Student: The target is a flavin reductase like domain protein from unclassified Bacteroidota, possibly just one domain of it, and the partner is a 72-residue minibinder.

Target: MKRIHDFEALASRYRANLINSIPGFKSVSLVGTVNENGVENLAIFNSFFHIGANPPLLGMVFRPEGEVERHTLENIRKTGCYTINHLNKDIVVKAHHTGAKFPSDTSEFKACGLTPWYSSTHSAPYVMESSIRIGMKLQSEMPVAANNTLILIGAVTEIWLSEDFLSEDGFVDLALAGTLAGSNLDAYYEASKLVRLSYPKPDAIPSQI

Starting binder: SRAAREVLGLSKYLLLTILKDPGSLKNMDLSEEEKAVARRLVAFARREGFDPNSPGFRVADATEAFARKELG

Computed backbone of the complex, before any changes:
Amino acid sequence: MKRIHDFEALASRYRANLINSIPGFKSVSLVGTVNENGVENLAIFNSFFHIGANPPLLGMVFRPEGEVERHTLENIRKTGCYTINHLNKDIVVKAHHTGAKFPSDTSEFKACGLTPWYSSTHSAPYVMESSIRIGMKLQSEMPVAANNTLILIGAVTEIWLSEDFLSEDGFVDLALAGTLAGSNLDAYYEASKLVRLSYPKPDAIPSQI
Amino acid sequence: SRAAREVLGLSKYLLLTILKDPGSLKNMDLSEEEKAVARRLVAFARREGFDPNSPGFRVADATEAFARKELG
């Protein structure tokens, strides 16, 4: 076992890789937005999390300091709308490329070879090549003063997916859908489902479901 | 018509996307009747001088004029 401590003494890139990879497998997705002038934007984000099912809320983390993430955040603040689009192995290289610092007048859809798709009931573009697409409406923002990050909370307004991935009880089989997990800012993983278990009770061993 | 109501009920951002790039219609979850109405709106806007790239452009100005003059 190796003990790592005294994080301020670590080289900056080494510390970043260490801290960004230790939280475990992360939800990674493409975020689609449009600005007030109809210019489409697309960017990869590596920190999504579930907040609650009722109301249906998802969170994500922004570092809004002079970067690609700032364009996405500006569009969300102005329009109130965005999309979350799961990655798959067929688009992962293109999705990763959206993290580059493209000029503000450039659509990452075109620059990275991804196709915008629109629901008639949502304002922001989805990614056509994504198998699970989530429509989002801005709910609230929670600043983190310690390191100037922002937690953005969105309400789920619609979900687009194949019935093949959706069980009768509402469970979405992400492994069957080919949804990738992330680690750090540059590692991507295919997942396989190990098991689903019954609701835990203190007096019974959970069974497989 | 129902198709016309659906198109005019789209968000201002989606209508702006259509008006600025009509080719985007092929990648929208709209019926063929709705896409036909949207194409008529685009043609109307161009004919009547509504320029979606103009700084003062308002989507509502184009859609309200379209409803009055084309849909009666």
């Amino acid at each position: 076992m190796k003990r790592i401590h005294d994080f301020e003494a670590l080289a900056s890139r080494y510390r970043a890789n260490l801290i960004n990879s230790i939280p475990g497998f992360k939800s990674v997705s493409l975020v689609g937005t449009v600005n007030e002038n109809g210019v489409e934007n697309l960017a990869i984000f590596n920190s999504f999390f579930h907040i609650g099912a009722n109301p249906p809320l998802l969170g994500m983390v922004f570092r809004p300091e002079g970067e690609v993430e700032r364009h996405t955040l500006e569009n969300i603040r102005k329009t109130g709308c965005y999309t979350i689009n799961h990655l798959n192995k067929d688009i992962v290289v293109k999705a990763h490329h959206t993290g580059a610092k493209f000029p503000s007048d450039t659509s990452e859809f075109k620059a990275c070879g991804l196709t915008p798709w629109y629901s008639s009931t949502h304002s922001a573009p989805y990614v056509m090549e994504s198998s699970i697409r989530i429509g989002m409406k801005l709910q609230s923002e929670m600043p983190v003063a310690a390191n100037n990050t922002l937690i953005l909370i969105g309400a789920v307004t619609e979900i687009w997916l194949s019935e093949d991935f959706l069980s009768e009880d509402g469970f979405v089989d992400l492994a069957l859908a080919g949804t990738l997990a992330g680690s750090n800012l540059d590692a991507y993983y295919e997942a396989s489902k190990l098991v689903r278990l019954s609701y835990p009770k203190p007096d019974a061993i959970p069974s497989q479901i | 018509s129902r198709a016309a109501r659906e198109v005019l009920g789209l968000s201002k951002y989606l209508l702006l996307t259509i008006l600025k790039d009509p080719g985007s219609l092929k990648n929208m979850d709209l019926s063929e009747e709705e896409k036909a109405v949207a194409r008529r709106l685009v043609a109307f806007a161009r004919r009547e001088g509504f320029d979606p790239n103009s700084p003062g452009f308002r989507v509502a100005d184009a859609t309200e004029a379209f409803a009055r003059k084309e849909l009666g």

How does the binder sit?

Tutor: Every structure and outcome here comes from computation, not experiment. The binder's second helix, with Tyr13, Leu14, Leu16, Thr17 and Lys20, lies across target loops around Asn37 and Tyr118. Binder Leu10 and Ser11 reach target Ser120 and Ser123, while binder Asn27 and Asp29 form backbone hydrogen bonds with target Tyr118.

Student: Round 1 pairs Lys20Leu with Leu30Ile. Binder Lys20 rests on target Asn37 and hydrogen bonds to its backbone, while binder Leu30 only grazes target Ser120. What happens?

Tutor: The pair is predicted to bind much more weakly, with no reliable placement on the target. Leucine's side chain cannot donate a hydrogen bond, which may matter, but either mutation could be responsible. The start remains the working design.

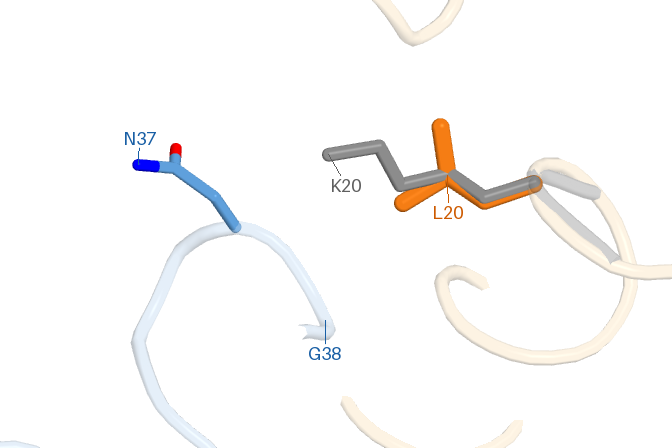
Lys20Leu overlaid on the earlier pose near target Asn37 and Gly38, with the old side chain gray, the new one orange and target residues blue. Each close-up shows one of several predicted models, with close polar atoms joined by dashes; the text goes by what most predictions agree on, which may be fewer bonds.

Student: Round 2 is Asp29Val. Besides its backbone bond to target Tyr118, the aspartate touches target Trp117. What does valine do?

Tutor: It is predicted to destabilize the complex greatly, leaving the binder's position uncertain. Valine keeps the backbone groups needed for that bond, so the contacts don't explain the loss.

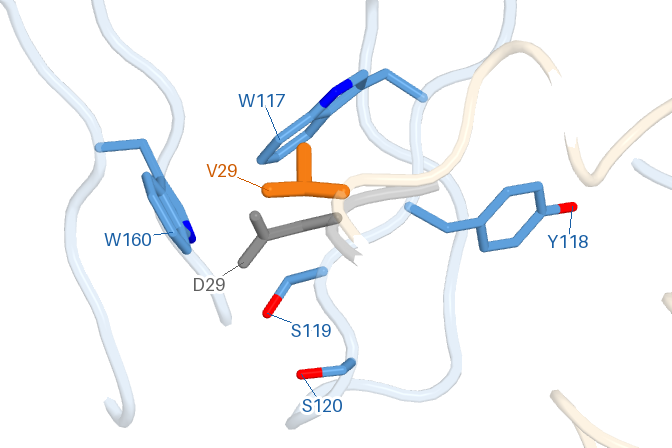
Asp29Val overlaid on the earlier pose near target Trp117, Tyr118 and Trp160.

Student: What about Leu16Phe in round 3? The leucine lies against target Asn37 and Gly38.

Tutor: Binding is predicted to be severely impaired, and no dependable complex emerges. A rigid ring may fit poorly so close to the target's loop backbone.

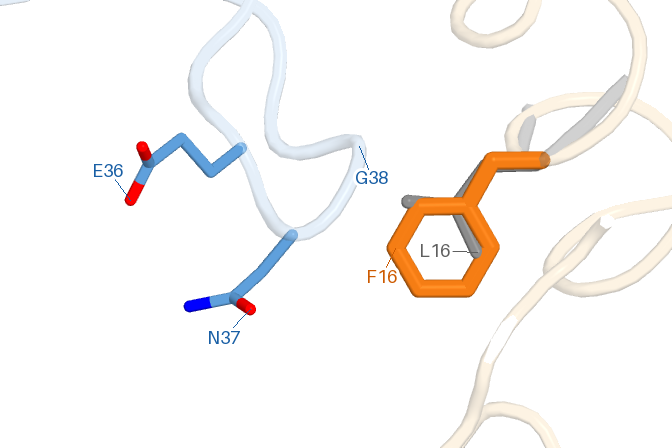
Leu16Phe overlaid on the earlier pose beside target Glu36, Asn37 and Gly38.

Student: Round 4 tries Leu14Gly, where the leucine touches target Tyr118 and Ser120. How does it fare?

Tutor: The variant is predicted to bind far more weakly and has no settled position. Glycine removes the side chain covering the tyrosine, and its flexibility may also loosen the helix.

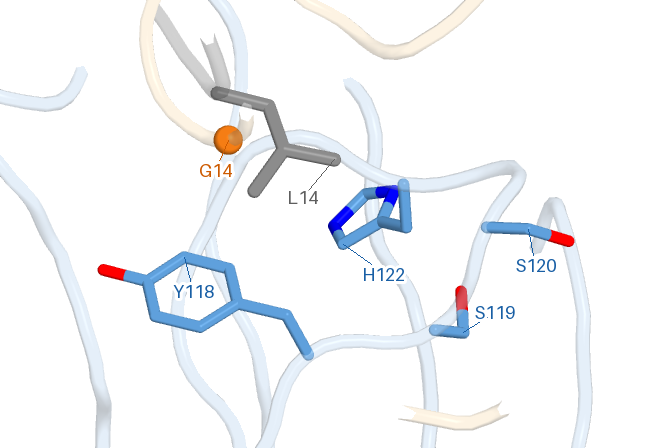
Leu14Gly near target Tyr118, Ser119 and Ser120.

Student: And Leu14Ile in round 5, against the same target Tyr118 and Ser120?

Tutor: This too is predicted to impair binding greatly, without a trustworthy arrangement. Isoleucine matches leucine in size and hydrophobicity but branches nearer the backbone, so the site probably depends on leucine's shape.

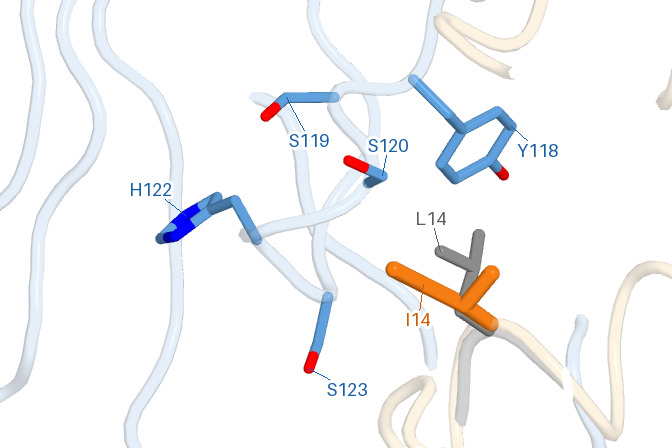
Leu14Ile overlaid on the earlier pose near target Tyr118, Ser120 and Ser123.

Student: Round 6 combines Leu16His and Met28Asn. The leucine meets target Asn37 and Gly38, and the methionine leans on target Tyr118. What follows?

Tutor: A large destabilization is predicted, and the binder cannot be placed with confidence. Histidine puts another ring at position 16, while asparagine swaps a flexible nonpolar contact for a short polar group. Either could be costly.

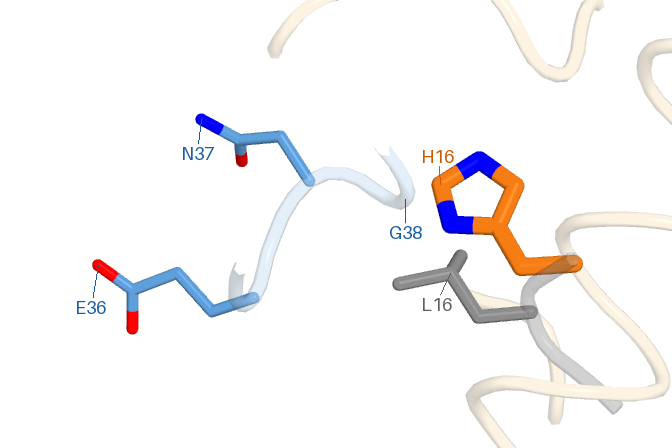
Leu16His beside target Glu36, Asn37 and Gly38.

Student: Round 7 has Tyr13Asp and Lys20His. The tyrosine touches target Glu36, Thr79 and Ser123, and the lysine bonds to target Asn37's backbone. What is the result?

Tutor: Together they are predicted to bind much more weakly, with the docking left unresolved. Aspartate may be repelled by target Glu36, and histidine may be too short to replace lysine, though their effects cannot be separated.

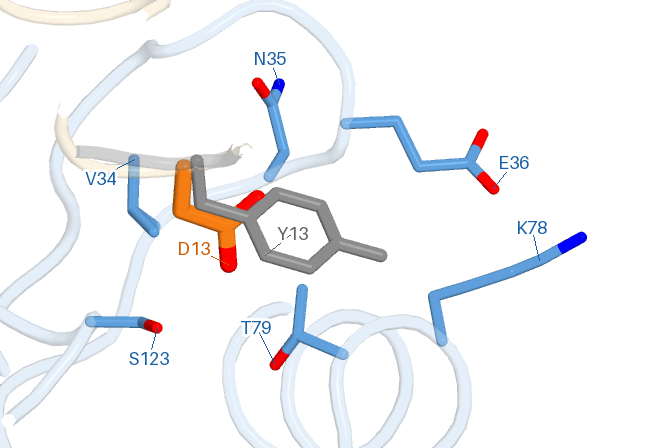
Tyr13Asp overlaid on the earlier pose near target Glu36, Thr79 and Ser123.

Student: In round 8, Ser11Arg joins Leu14Ala. The serine hydrogen bonds to target Ser123, and the leucine contacts target Tyr118 and Ser120. How do they do?

Tutor: They are predicted to destabilize the complex severely, and no clear interface appears. A loss with alanine would fit the other position 14 results, but arginine might also crowd the space serine occupied.

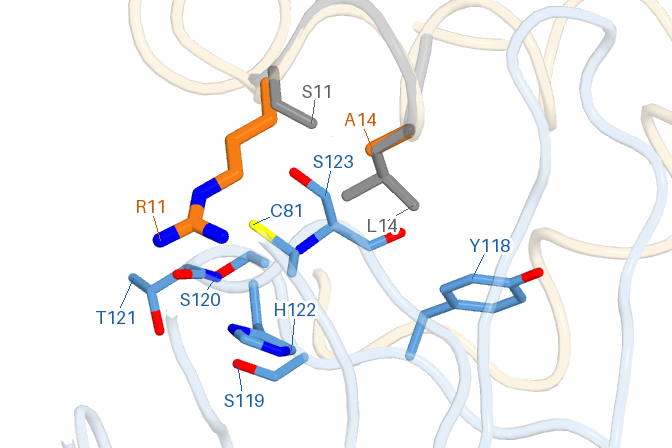
Leu14Ala and Ser11Arg overlaid on the earlier pose near target Tyr118, Ser120 and Ser123.

Student: Round 9 brings Leu16Tyr, at target Asn37 and Gly38, and Asp29Trp, at target Trp117 and Tyr118. What comes of it?

Tutor: Predicted binding is far weaker, again without a credible pose. Every ring tried at position 16 has accompanied a loss, suggesting limited room, although tryptophan's bulk could contribute here.

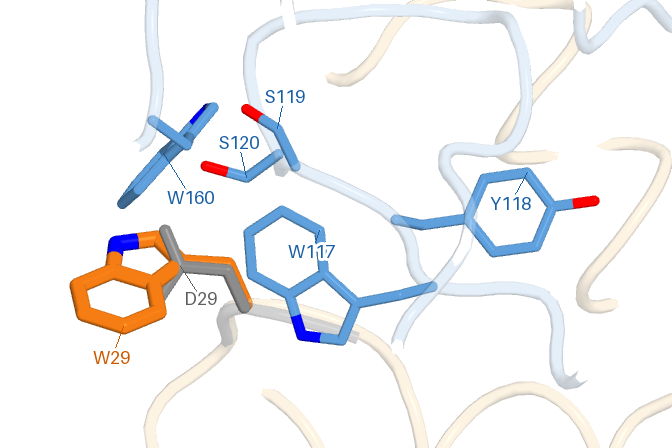
Asp29Trp overlaid on the earlier pose near target Trp117, Tyr118 and Trp160.

Student: Round 10 is Leu10Val, in the binder loop where leucine touches target Ser120. What changes?

Tutor: The mutation is predicted to impair binding greatly, and the placement becomes unreliable. Valine may not reach the serine, though that contact hardly explains so large an effect. The working design is still the start.

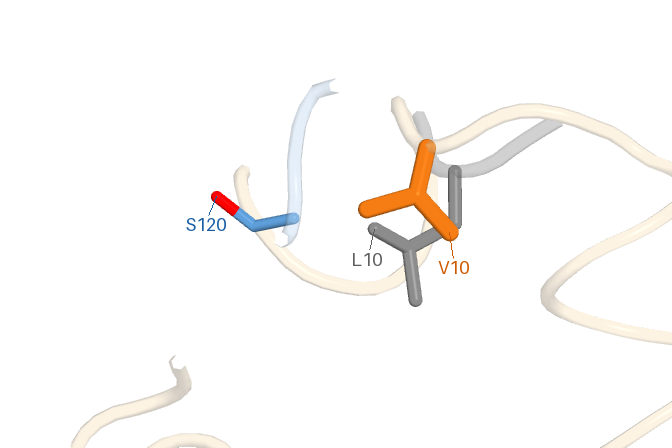
Leu10Val beside target Ser120.

Student: Round 11 tries Thr17Ile, where the threonine rests against target Tyr118. What is the outcome?

Tutor: It is predicted to bind more tightly and becomes the working design. Isoleucine touches the same tyrosine. Replacing threonine's hydroxyl with an ethyl group probably offers the ring a better nonpolar surface.

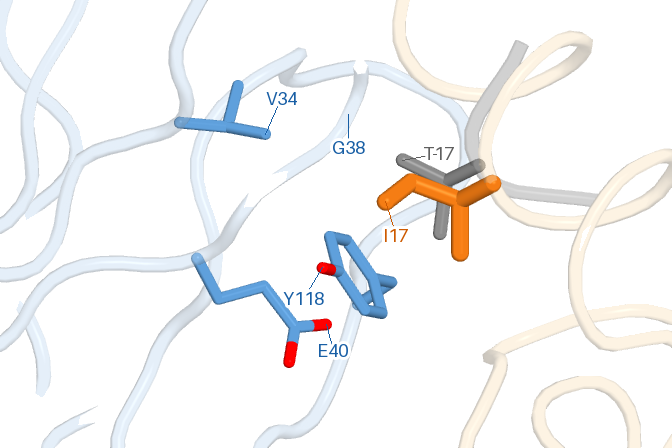
Thr17Ile near target Val34, Gly38, Glu40 and Tyr118.

Student: Round 12 pairs Glu6Asp with Ile17Arg. Binder Glu6, in the first helix, has no lasting target contact, and Ile17 touches target Tyr118. What happens?

Tutor: The pair is predicted to stabilize the complex, and both are carried forward. Arg17 stays against target Tyr118, hydrogen bonds to target Gly38's backbone and forms a salt bridge with target Glu40. Binder Leu16 loses its Gly38 contact, and Asp6 stays clear of the target. Arginine's long stem and charged tip plausibly suit this mixed surface, though the gain belongs to the pair.

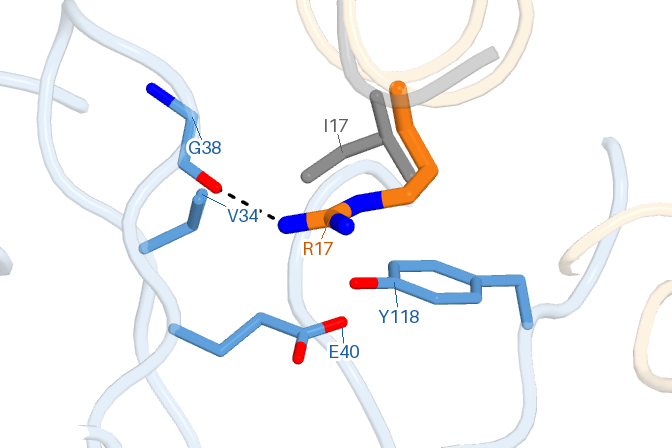
Ile17Arg near target Gly38, Glu40 and Tyr118.

Student: Round 13 is Arg17Gln, at those contacts with target Gly38, Glu40 and Tyr118. How does it compare?

Tutor: Glutamine is predicted to bind far more weakly, with no convincing pose, so arginine stays. The shorter, neutral side chain cannot form the salt bridge. Yet threonine and isoleucine managed without one, so glutamine may also fit the tyrosine poorly.

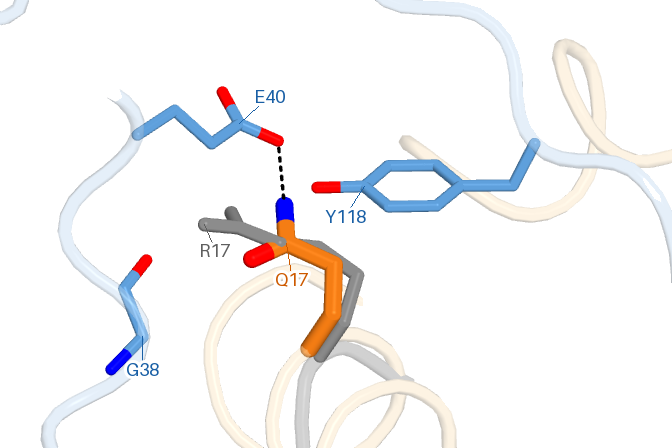
Arg17Gln near target Gly38, Glu40 and Tyr118.

Student: Round 14 makes Ala43Glu in the binder's fourth helix and Gly72Gln at its end. Neither original residue has a steady target contact. What is the effect?

Tutor: Predicted binding is essentially unchanged, and neither mutation is kept. The new side chains also stay off the target, which probably explains it.

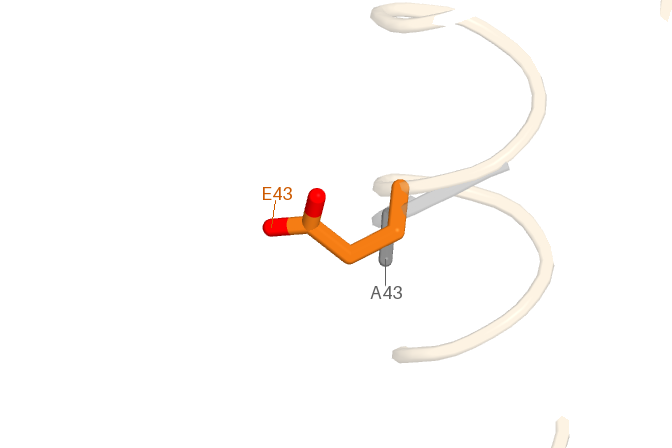
Ala43Glu, with no target residue close enough to draw.

Student: Round 15 combines Tyr13Leu and Asp29Val. In the working design, the tyrosine touches target Thr79 and Ser123. The aspartate touches target Trp117 and Trp160 and keeps its backbone bond to Tyr118. What do they do?

Tutor: They are predicted to improve binding, and both enter the working design. Leu13 contacts target Glu36 as well as Thr79 and Ser123. Val29 retains the aspartate's contacts and adds target Ser119, while binder Leu14 gains target Ser123.

A smaller residue at 13 may let the helix settle, and valine may suit the tryptophans. But Asp29Val alone was predicted to impair binding greatly in round 2, so its effect may depend on the other mutations, and neither change earns sole credit.

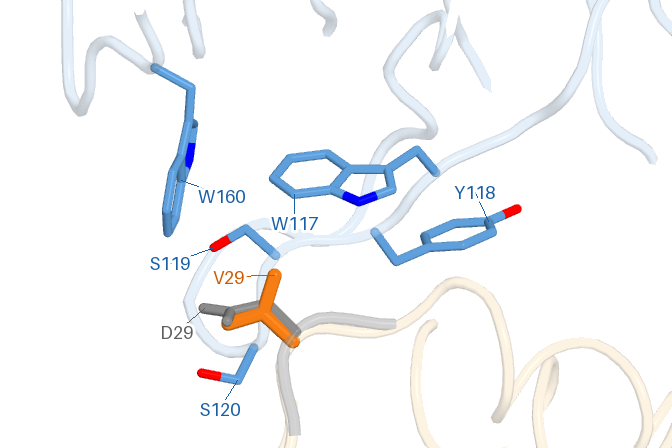
Asp29Val near target Trp117, Tyr118, Ser119 and Trp160.

Student: Round 16 tries Leu13Phe and Arg17Glu. The leucine touches target Glu36, Thr79 and Ser123. The arginine engages target Gly38 and Glu40, and now also hydrogen bonds to target Tyr118. What results?

Tutor: The complex is predicted to be greatly destabilized, with no dependable orientation, so both are dropped. Glutamate would face target Glu40 with a like charge, a plausible cause. Phenylalanine may contribute, although position 13 previously held a ring.

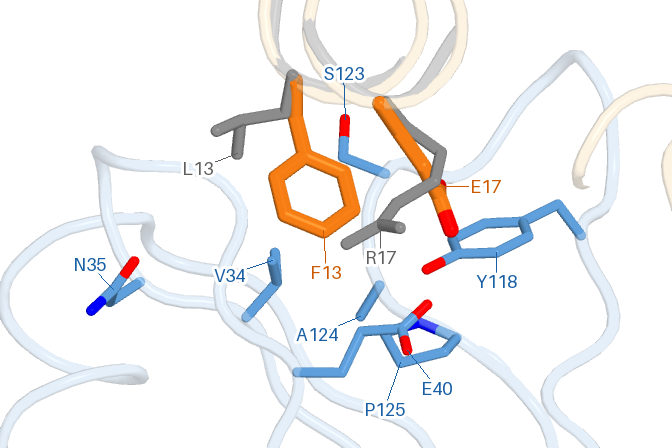
Leu13Phe and Arg17Glu overlaid on the earlier pose near target Glu40, Tyr118 and Ser123.

Student: Which design is best overall?

Tutor: The one from round 15, carrying Glu6Asp, Tyr13Leu, Thr17Arg and Asp29Val. It is predicted to bind far more tightly than the start, with a confidently modelled interface.

Final binder: SRAARDVLGLSKLLLLRILKDPGSLKNMVLSEEEKAVARRLVAFARREGFDPNSPGFRVADATEAFARKELG

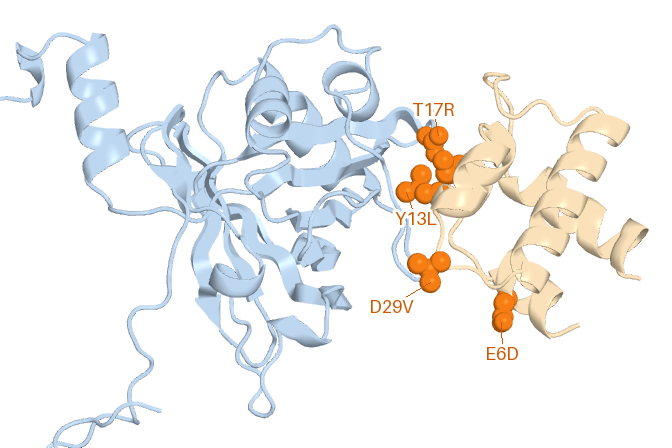
The whole final complex, with the target pale blue, the binder pale orange and side chains that differ from the start as orange spheres.

Student: So what does this target want from a binder?

Tutor: The predictions favor surrounding target Tyr118 with binder Leu14, Arg17 and Met28, backed by main-chain hydrogen bonds from positions 27 and 29. At 17, isoleucine is preferred to threonine, and the best design uses arginine to reach target Gly38 and Glu40 as well. They favor keeping leucine at 10, 14 and 16, and, less certainly, Ser11 and Lys20 for hydrogen bonds to target Ser123 and Asn37. Leu13 and Val29 are supported as a pair, in a design already carrying Asp6 and Arg17.

They disfavor valine at 10, smaller or beta-branched residues at 14, rings at 16, and glutamine at 17. Acidic residues facing target Glu36 or Glu40 also look unfavorable, though that evidence comes from paired mutations.